# Fitting a nanobody to a DUF2922 protein

A loop phenylalanine stands out at this site on the DUF2922 domain-containing protein of *Negativicoccus succinicivorans*, alongside a strand and an alanine-rich helix.

Target sequence: MKTLQMIFTAGSTTGTLSLREPKDGLTLAAVQAVAQKIATDGVFADVNGKYSEFVKAQMIERTVTELA

Starting nanobody: QVQLVESGGGLVQAGGSLRLSCAASGSSFYVLGVGWYRQAPGKERELVAAIDAGGGIDYADSVKGRFTISRDNAKNTVYLQMNSLKPEDTAVYYCNFEVIEILGRSLEYYDYWGKGTPVTVSS

The two are predicted to dock like this:
């Protein structure tokens, strides 16, 4: 299972928005464009503040192997 | 949820032009990419043109120089200007929106397809 994390400034710290199971071939340019618009629109916040500036994107892959 | 409304298809003489439109509407979504695909009878669906949120554009070799993809971000609409049409362009054309929807504090990826717009190019 892959998860895309978009990391934003939130006041004096950071906040994270996660997207599960993104398509293969997703480019940083496309993710960055969307993330920057999310920040500009100011639609997310947590206790630390609004998600006001895109910092970085990272892909996290999790694999589960059942013990037999 | 996103709804797609396609328009602009029909019957046209070879050498003519058509402009396809596809508008996406719905609650709280962001567009990662948009494109047009086509499927002729007895053939597999193929990419015609795509543009991503970063501005990257891709065309099938068979349509380069004749077709132009564009988008209006304010209207969440993608267009395909089809010039110098040939009988081999006859197909059903499908718009595709790849979006991120906001669900509370989380985001979800969805891949939406139009119902298809028939284009027939007569010789």
């Amino acid at each position: 299972m892959k998860t895309l994390q978009m990391i934003f400034t939130a006041g004096s710290t950071t906040g994270t928005l996660s997207l599960r199971e993104p398509k293969d071939g997703l480019t940083l340019a496309a993710v960055q464009a969307v993330a920057q618009k999310i920040a500009t629109d100011g639609v997310f916040a947590d206790v630390n503040g609004k998600y006001s500036e895109f910092v970085k994107a990272q892909m996290i892959e999790r694999t589960v192997t059942e013990l037999a | 949820q996103v709804q797609l409304v396609e328009s602009g298809g029909g019957l046209v003489q070879a050498g003519g032009s058509l402009r396809l439109s596809c508008a996406a509407s719905g609650s709280s979504f962001y567009v990662l990419g948009v494109g047009w695909y086509r499927q002729a009878p007895g053939k597999e669906r193929e990419l015609v043109a795509a543009i991503d949120a970063g501005g990257g554009i891709d065309y099938a070799d068979s349509v380069k120089g004749r077709f132009t993809i564009s988008r209006d971000n304010a209207k969440n609409t993608v267009y395909l200007q089809m010039n110098s049409l040939k009988p081999e362009d006859t197909a059903v054309y499908y718009c595709n929106f790849e979006v991120i929807e906001i669900l509370g504090r989380s985001l979800e990826y969805y891949d939406y397809w139009g119902k298809g717009t028939p284009v027939t190019v007569s010789s």

All structures and binding effects here come from computation, not experiment. Numbering runs sequentially along each chain, without an antibody scheme. Each mutant is built from and compared with the baseline, the best design so far.

## Mutant 1

What does I100L/S106E/Y109E do in the binder's CDR3?

It is predicted to be advantageous and becomes the baseline. Binder Glu106 forms a salt bridge with target Arg20, where serine had no steady contact. Binder Glu109 keeps tyrosine's packing against target Leu19 and Lys23 and adds a hydrogen bond to the lysine's backbone, while binder position 100 still meets Leu19. Elsewhere, binder Arg105 and Asp111 gain salt bridges to target Asp46 and Lys23. Charge pairing probably helps, though no replacement is isolated.

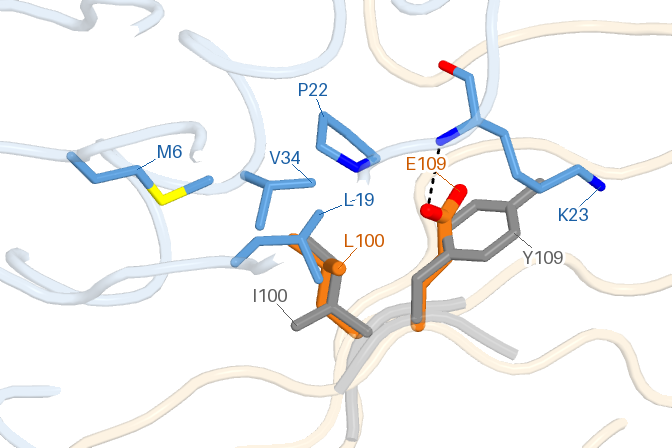
Y109E and I100L (old side chains gray, new orange) appear with target Leu19 and Lys23 (blue). Dashes in these pictures mark polar contacts in a single prediction; the discussion ignores those that don't recur across predictions.

## Mutant 2

How does L100Y/L107R fare?

The pair is predicted to be very damaging. Binder Tyr100 reaches more target residues, but Arg107 loses leucine's backbone hydrogen bond with target Ser18 and its packing against Met6, Ser18 and Leu19. Charge may suit this largely nonpolar patch poorly.

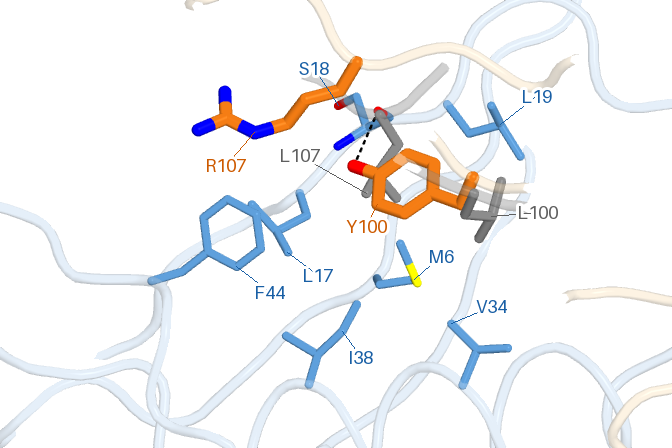
L100Y and L107R appear with target Met6, Leu17 and Leu19.

## Mutant 3

What follows from D52Q/L100Q?

This is predicted to be severely damaging. Binder Asp52, in CDR2, and Leu100 ordinarily touch target Ala30 and Leu19, respectively. The mutant cannot be placed reliably, so contacts cannot explain the loss.

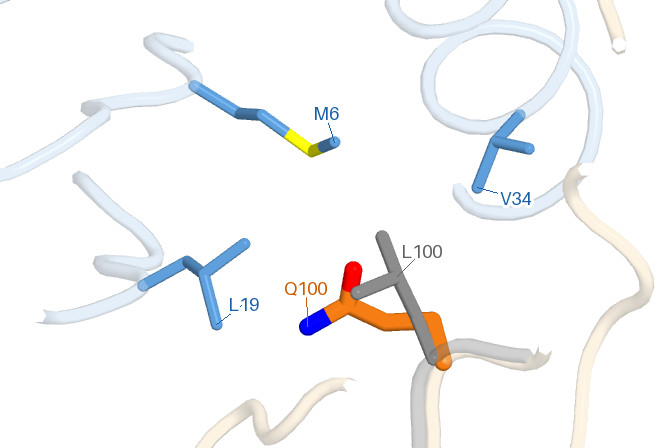
L100Q is laid onto the baseline's pose beside target Met6, Leu19 and Val34.

## Mutant 4

What about L107Q alone?

It is predicted to be highly damaging. Glutamine keeps the backbone bond to target Ser18 but gives up leucine's packing against Met6, Leu17, Ser18 and Leu19. The hydrophobic side chain itself therefore seems important.

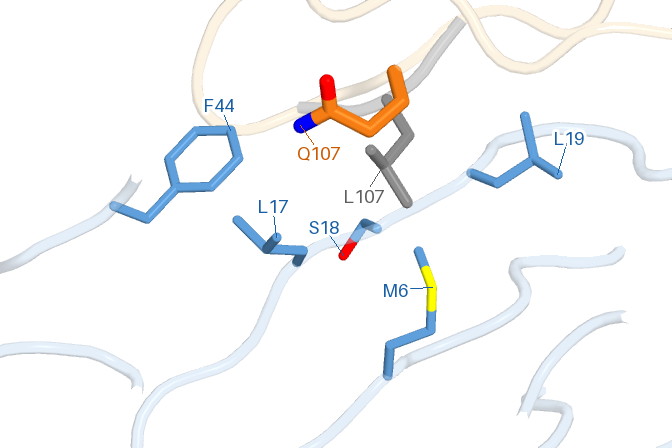
L107Q is shown with target Met6, Leu17, Ser18 and Leu19.

## Mutant 5

How does CDR2 respond to G54M?

The replacement is predicted to be damaging. Glycine only grazes the target helix, whereas methionine rests against its Ala29 and Ala30. However, binder Asp52 loses contact with that Ala30, suggesting that the bulk displaces a neighbor.

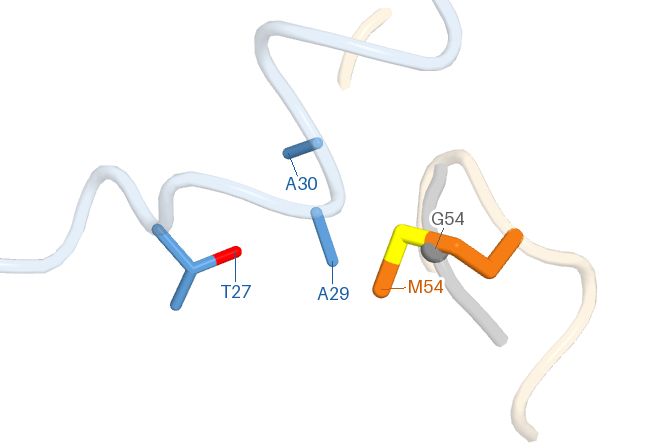
G54M appears beside target Thr27, Ala29 and Ala30.

## Mutant 6

What is the effect of R105I/E109K?

Together they are predicted to be very damaging, and no dependable complex emerges. Isoleucine cannot reproduce arginine's bonds to target Asp46 and Tyr51, and the new lysine might repel target Lys23.

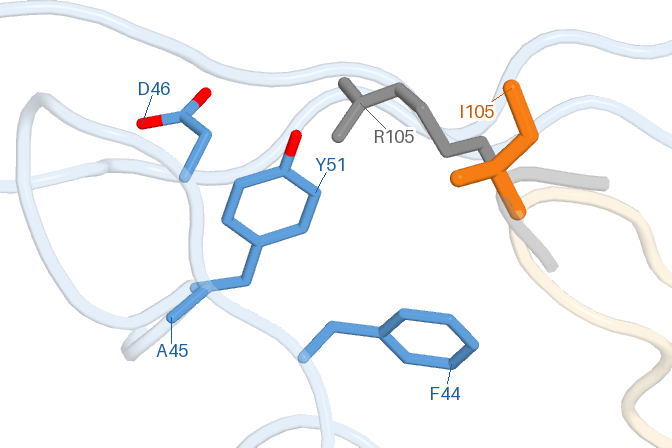
R105I is drawn with target Phe44, Asp46 and Tyr51.

## Mutant 7

Where does L32E/G104L lead?

This mutant is predicted to be damaging. Binder Leu32, in CDR1, nestles against target Leu26, Ala30 and Val34, a nonpolar surface that glutamate merely brushes. Binder Leu104 finds no steady partner, so the lost packing apparently goes uncompensated.

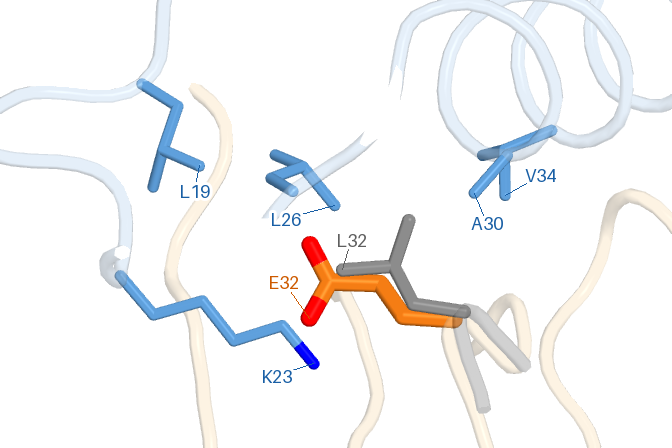
L32E appears with target Leu26, Ala30 and Val34.

## Mutant 8

How does L100I/I102T compare?

It is predicted to be tolerated, roughly matching the baseline, which stays. Binder Ile100 still meets target Leu19. Binder Thr102 keeps target Phe44 while losing Leu17 and Ile38, so those two contacts seem dispensable here.

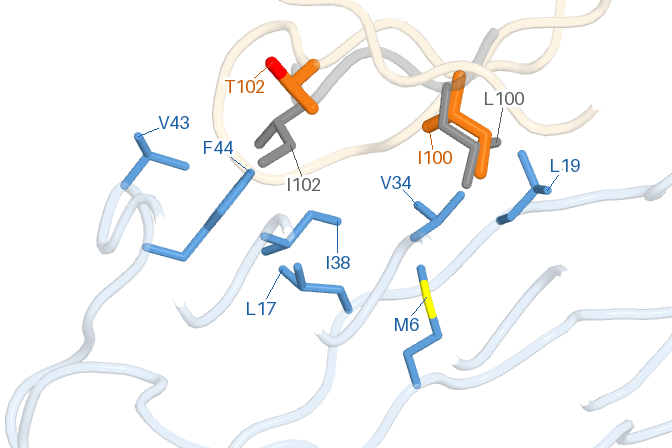
I102T and L100I appear with target Leu19, Ile38 and Phe44.

## Mutant 9

What happens with L107P/E109I?

The combination is predicted to be damaging. Proline lacks the amide hydrogen used in strand pairing, and the backbone bond to target Ser18 disappears. Isoleucine also drops glutamate's contacts with target Lys23. Either loss could matter.

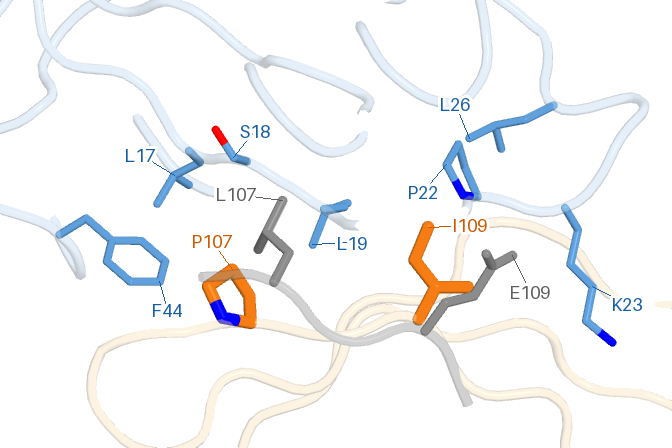
L107P and E109I are shown with target Ser18, Leu19 and Lys23.

## Mutant 10

What does Y30F/A53I/G54I do opposite the target helix?

It is predicted to be damaging. Binder Phe30 preserves the ring's packing but lacks the hydroxyl that bonds to target Asp41. Both isoleucines add helix contacts while binder Leu32 and Asp52 lose some, so crowding may also contribute.

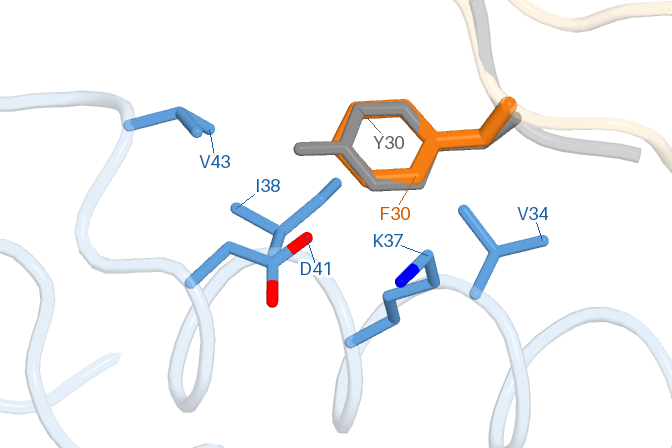
Y30F appears with target Lys37, Ile38 and Asp41.

## Mutant 11

How does L100A/R105T/E109M turn out?

These replacements are predicted to be damaging. Alanine scarcely reaches target Leu19, threonine loses the bonds to target Asp46 and Tyr51, and methionine touches target Lys23 without a hydrogen bond. Their effects cannot be separated.

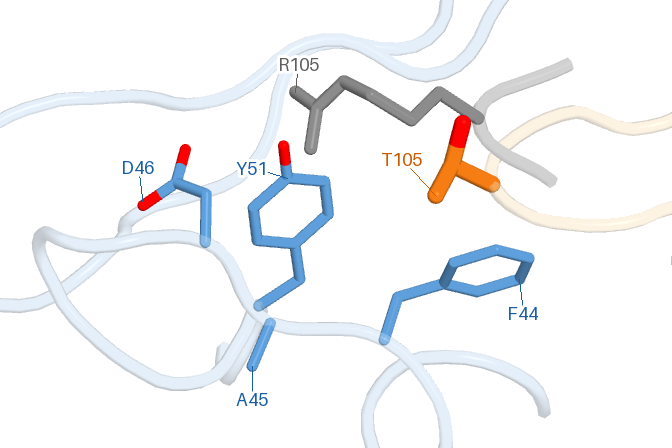
R105T is drawn beside target Phe44, Asp46 and Tyr51.

## Mutant 12

And A53R/L100I/E109D?

This set is predicted to be damaging. Arginine covers more of the target helix than alanine, but binder Ile100 slips off target Leu19. Binder Asp109 loses the bond to target Lys23's backbone, perhaps because aspartate is shorter.

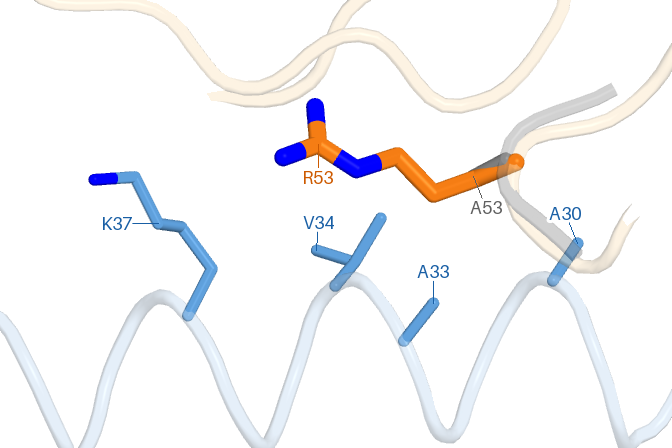
A53R appears with target Ala30, Ala33 and Val34.

## Mutant 13

What comes of Y30R/I102L/E108T?

The result is predicted to be severely damaging. Binder Tyr30's ring, which lies against target Val34, Lys37, Ile38 and Val43, is removed. That is a plausible cause, but the mutant's position is too uncertain to tell.

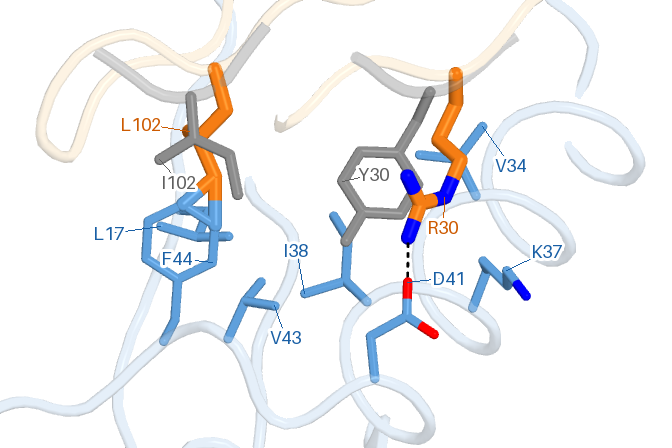
Y30R and I102L appear with target Ile38, Asp41 and Phe44.

## Mutant 14

What is the effect of L103R/R105H?

The pair is predicted to be advantageous and is carried forward. Binder His105 gives up arginine's salt bridge to target Asp46, keeps the Tyr51 hydrogen bond, and gains Phe44 packing and a backbone bond with Ser18. Binder position 103 has no steady contact either way. Histidine thus seems the likelier contributor, though it is not tested alone.

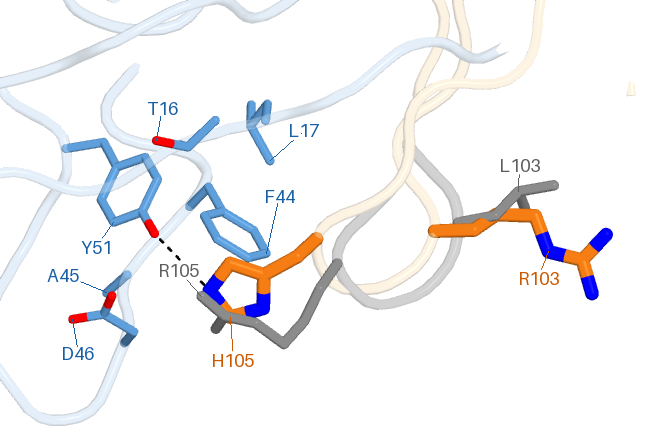
R105H and L103R appear with target Phe44, Asp46 and Tyr51.

## Mutant 15

How does E108D fare?

It is predicted to be advantageous and joins the baseline. Both acids only skim target Leu19, and binder Ile102 loses its contact with target Leu17. The contacts do not explain the gain.

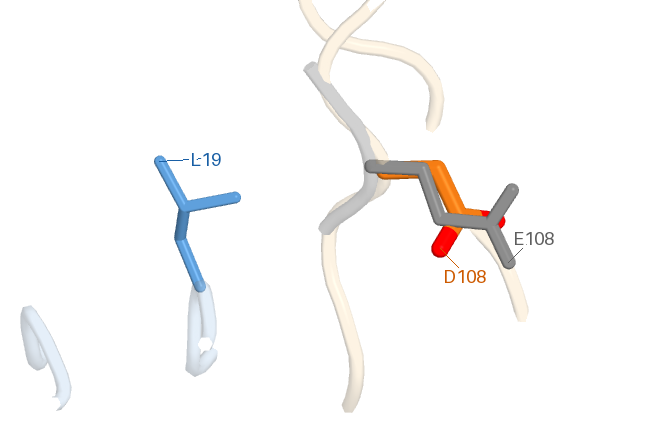
E108D is shown beside target Leu19.

## Mutant 16

What follows from D52A/G104R/D108Y?

The trio is predicted to be highly damaging. Binder position 52 loses contact with target Ala30, and neither arginine nor tyrosine gains a firm hold. Binder His105 also loses a hydrogen bond to target Asp46 present in the current baseline, which may add to the cost.

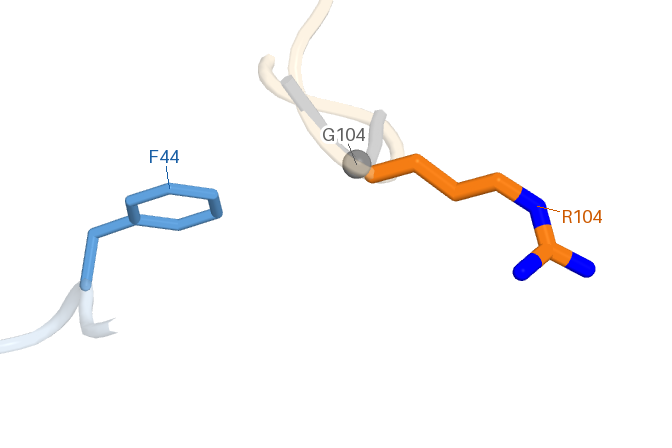
G104R is drawn with target Phe44.

## Mutant 17

Where does L32N/E98Q/L107I lead?

This mutant is predicted to be very damaging. Binder Asn32 loses target Leu26, binder Ile107 loses target Met6, and binder Gln98 has no steady partner. Binder Leu100 and Glu109 also leave target Leu19, suggesting a wider disturbance of the packing.

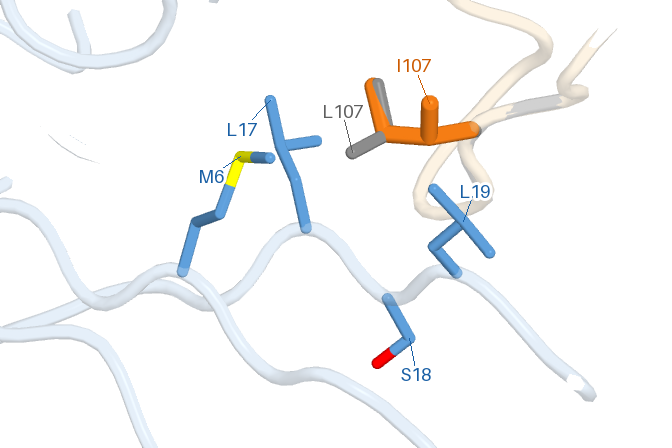
L107I appears with target Met6, Leu17, Ser18 and Leu19.

## Mutant 18

What does E106P do?

The replacement is predicted to be strongly damaging. Proline touches target Ser18 but forfeits the salt bridge to Arg20, while binder His105 loses its Ser18 bond and its packing against target Phe44. Both charge and backbone shape probably matter.

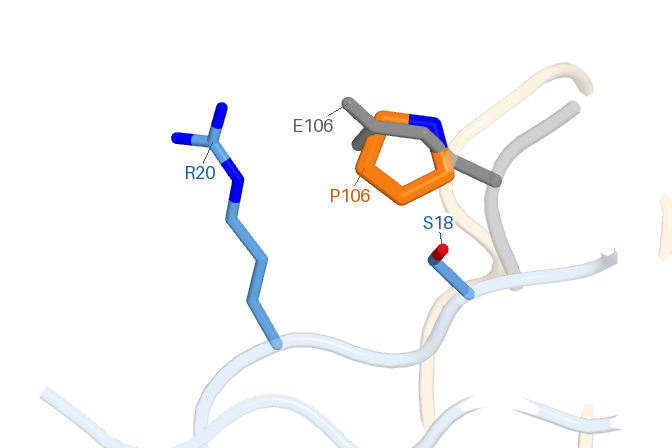
E106P is shown with target Ser18 and Arg20.

## What this target wants

The best design is mutant 15, which carries I100L/L103R/R105H/S106E/E108D/Y109E and is predicted to be far better than the start.

Final sequence: QVQLVESGGGLVQAGGSLRLSCAASGSSFYVLGVGWYRQAPGKERELVAAIDAGGGIDYADSVKGRFTISRDNAKNTVYLQMNSLKPEDTAVYYCNFEVLEIRGHELDEYDYWGKGTPVTVSS

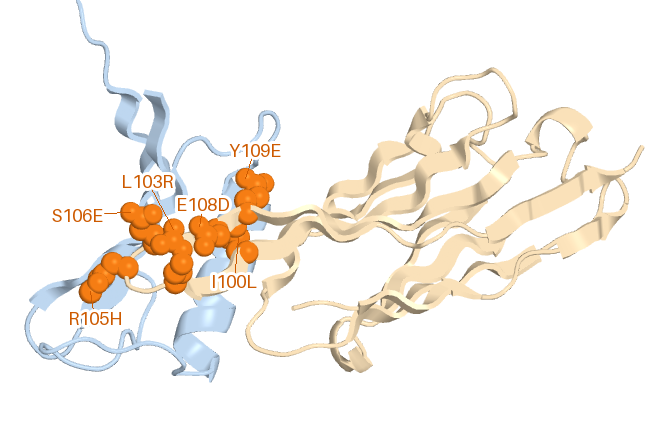
The final complex shows the target in pale blue, the binder in pale orange and the changed side chains as orange spheres.

Along the target strand, the predictions favor backbone bonds from binder positions 105 and 107 to target Ser18. They favor leucine at 107, covering target Met6, Leu17 and Leu19, and histidine at 105, meeting target Phe44, Asp46 and Tyr51. Acids suit the basic residues: binder Glu106 pairs with target Arg20, and binder Glu109 and Asp111 with target Lys23. Aspartate is preferred at binder position 108 for unclear reasons.

Against the helix, the predictions favor keeping binder Tyr30, with its ring and hydroxyl, along with nonpolar Leu32 and compact Asp52, Ala53 and Gly54. Leucine or isoleucine can serve at binder position 100, and 102 appears to accept threonine.

The clearest things to avoid in the binder are polar glutamine at 107, proline at 106 and bulk at 54. Combined replacements also argue, less directly, against polar residues at 32 and positive charge at 109.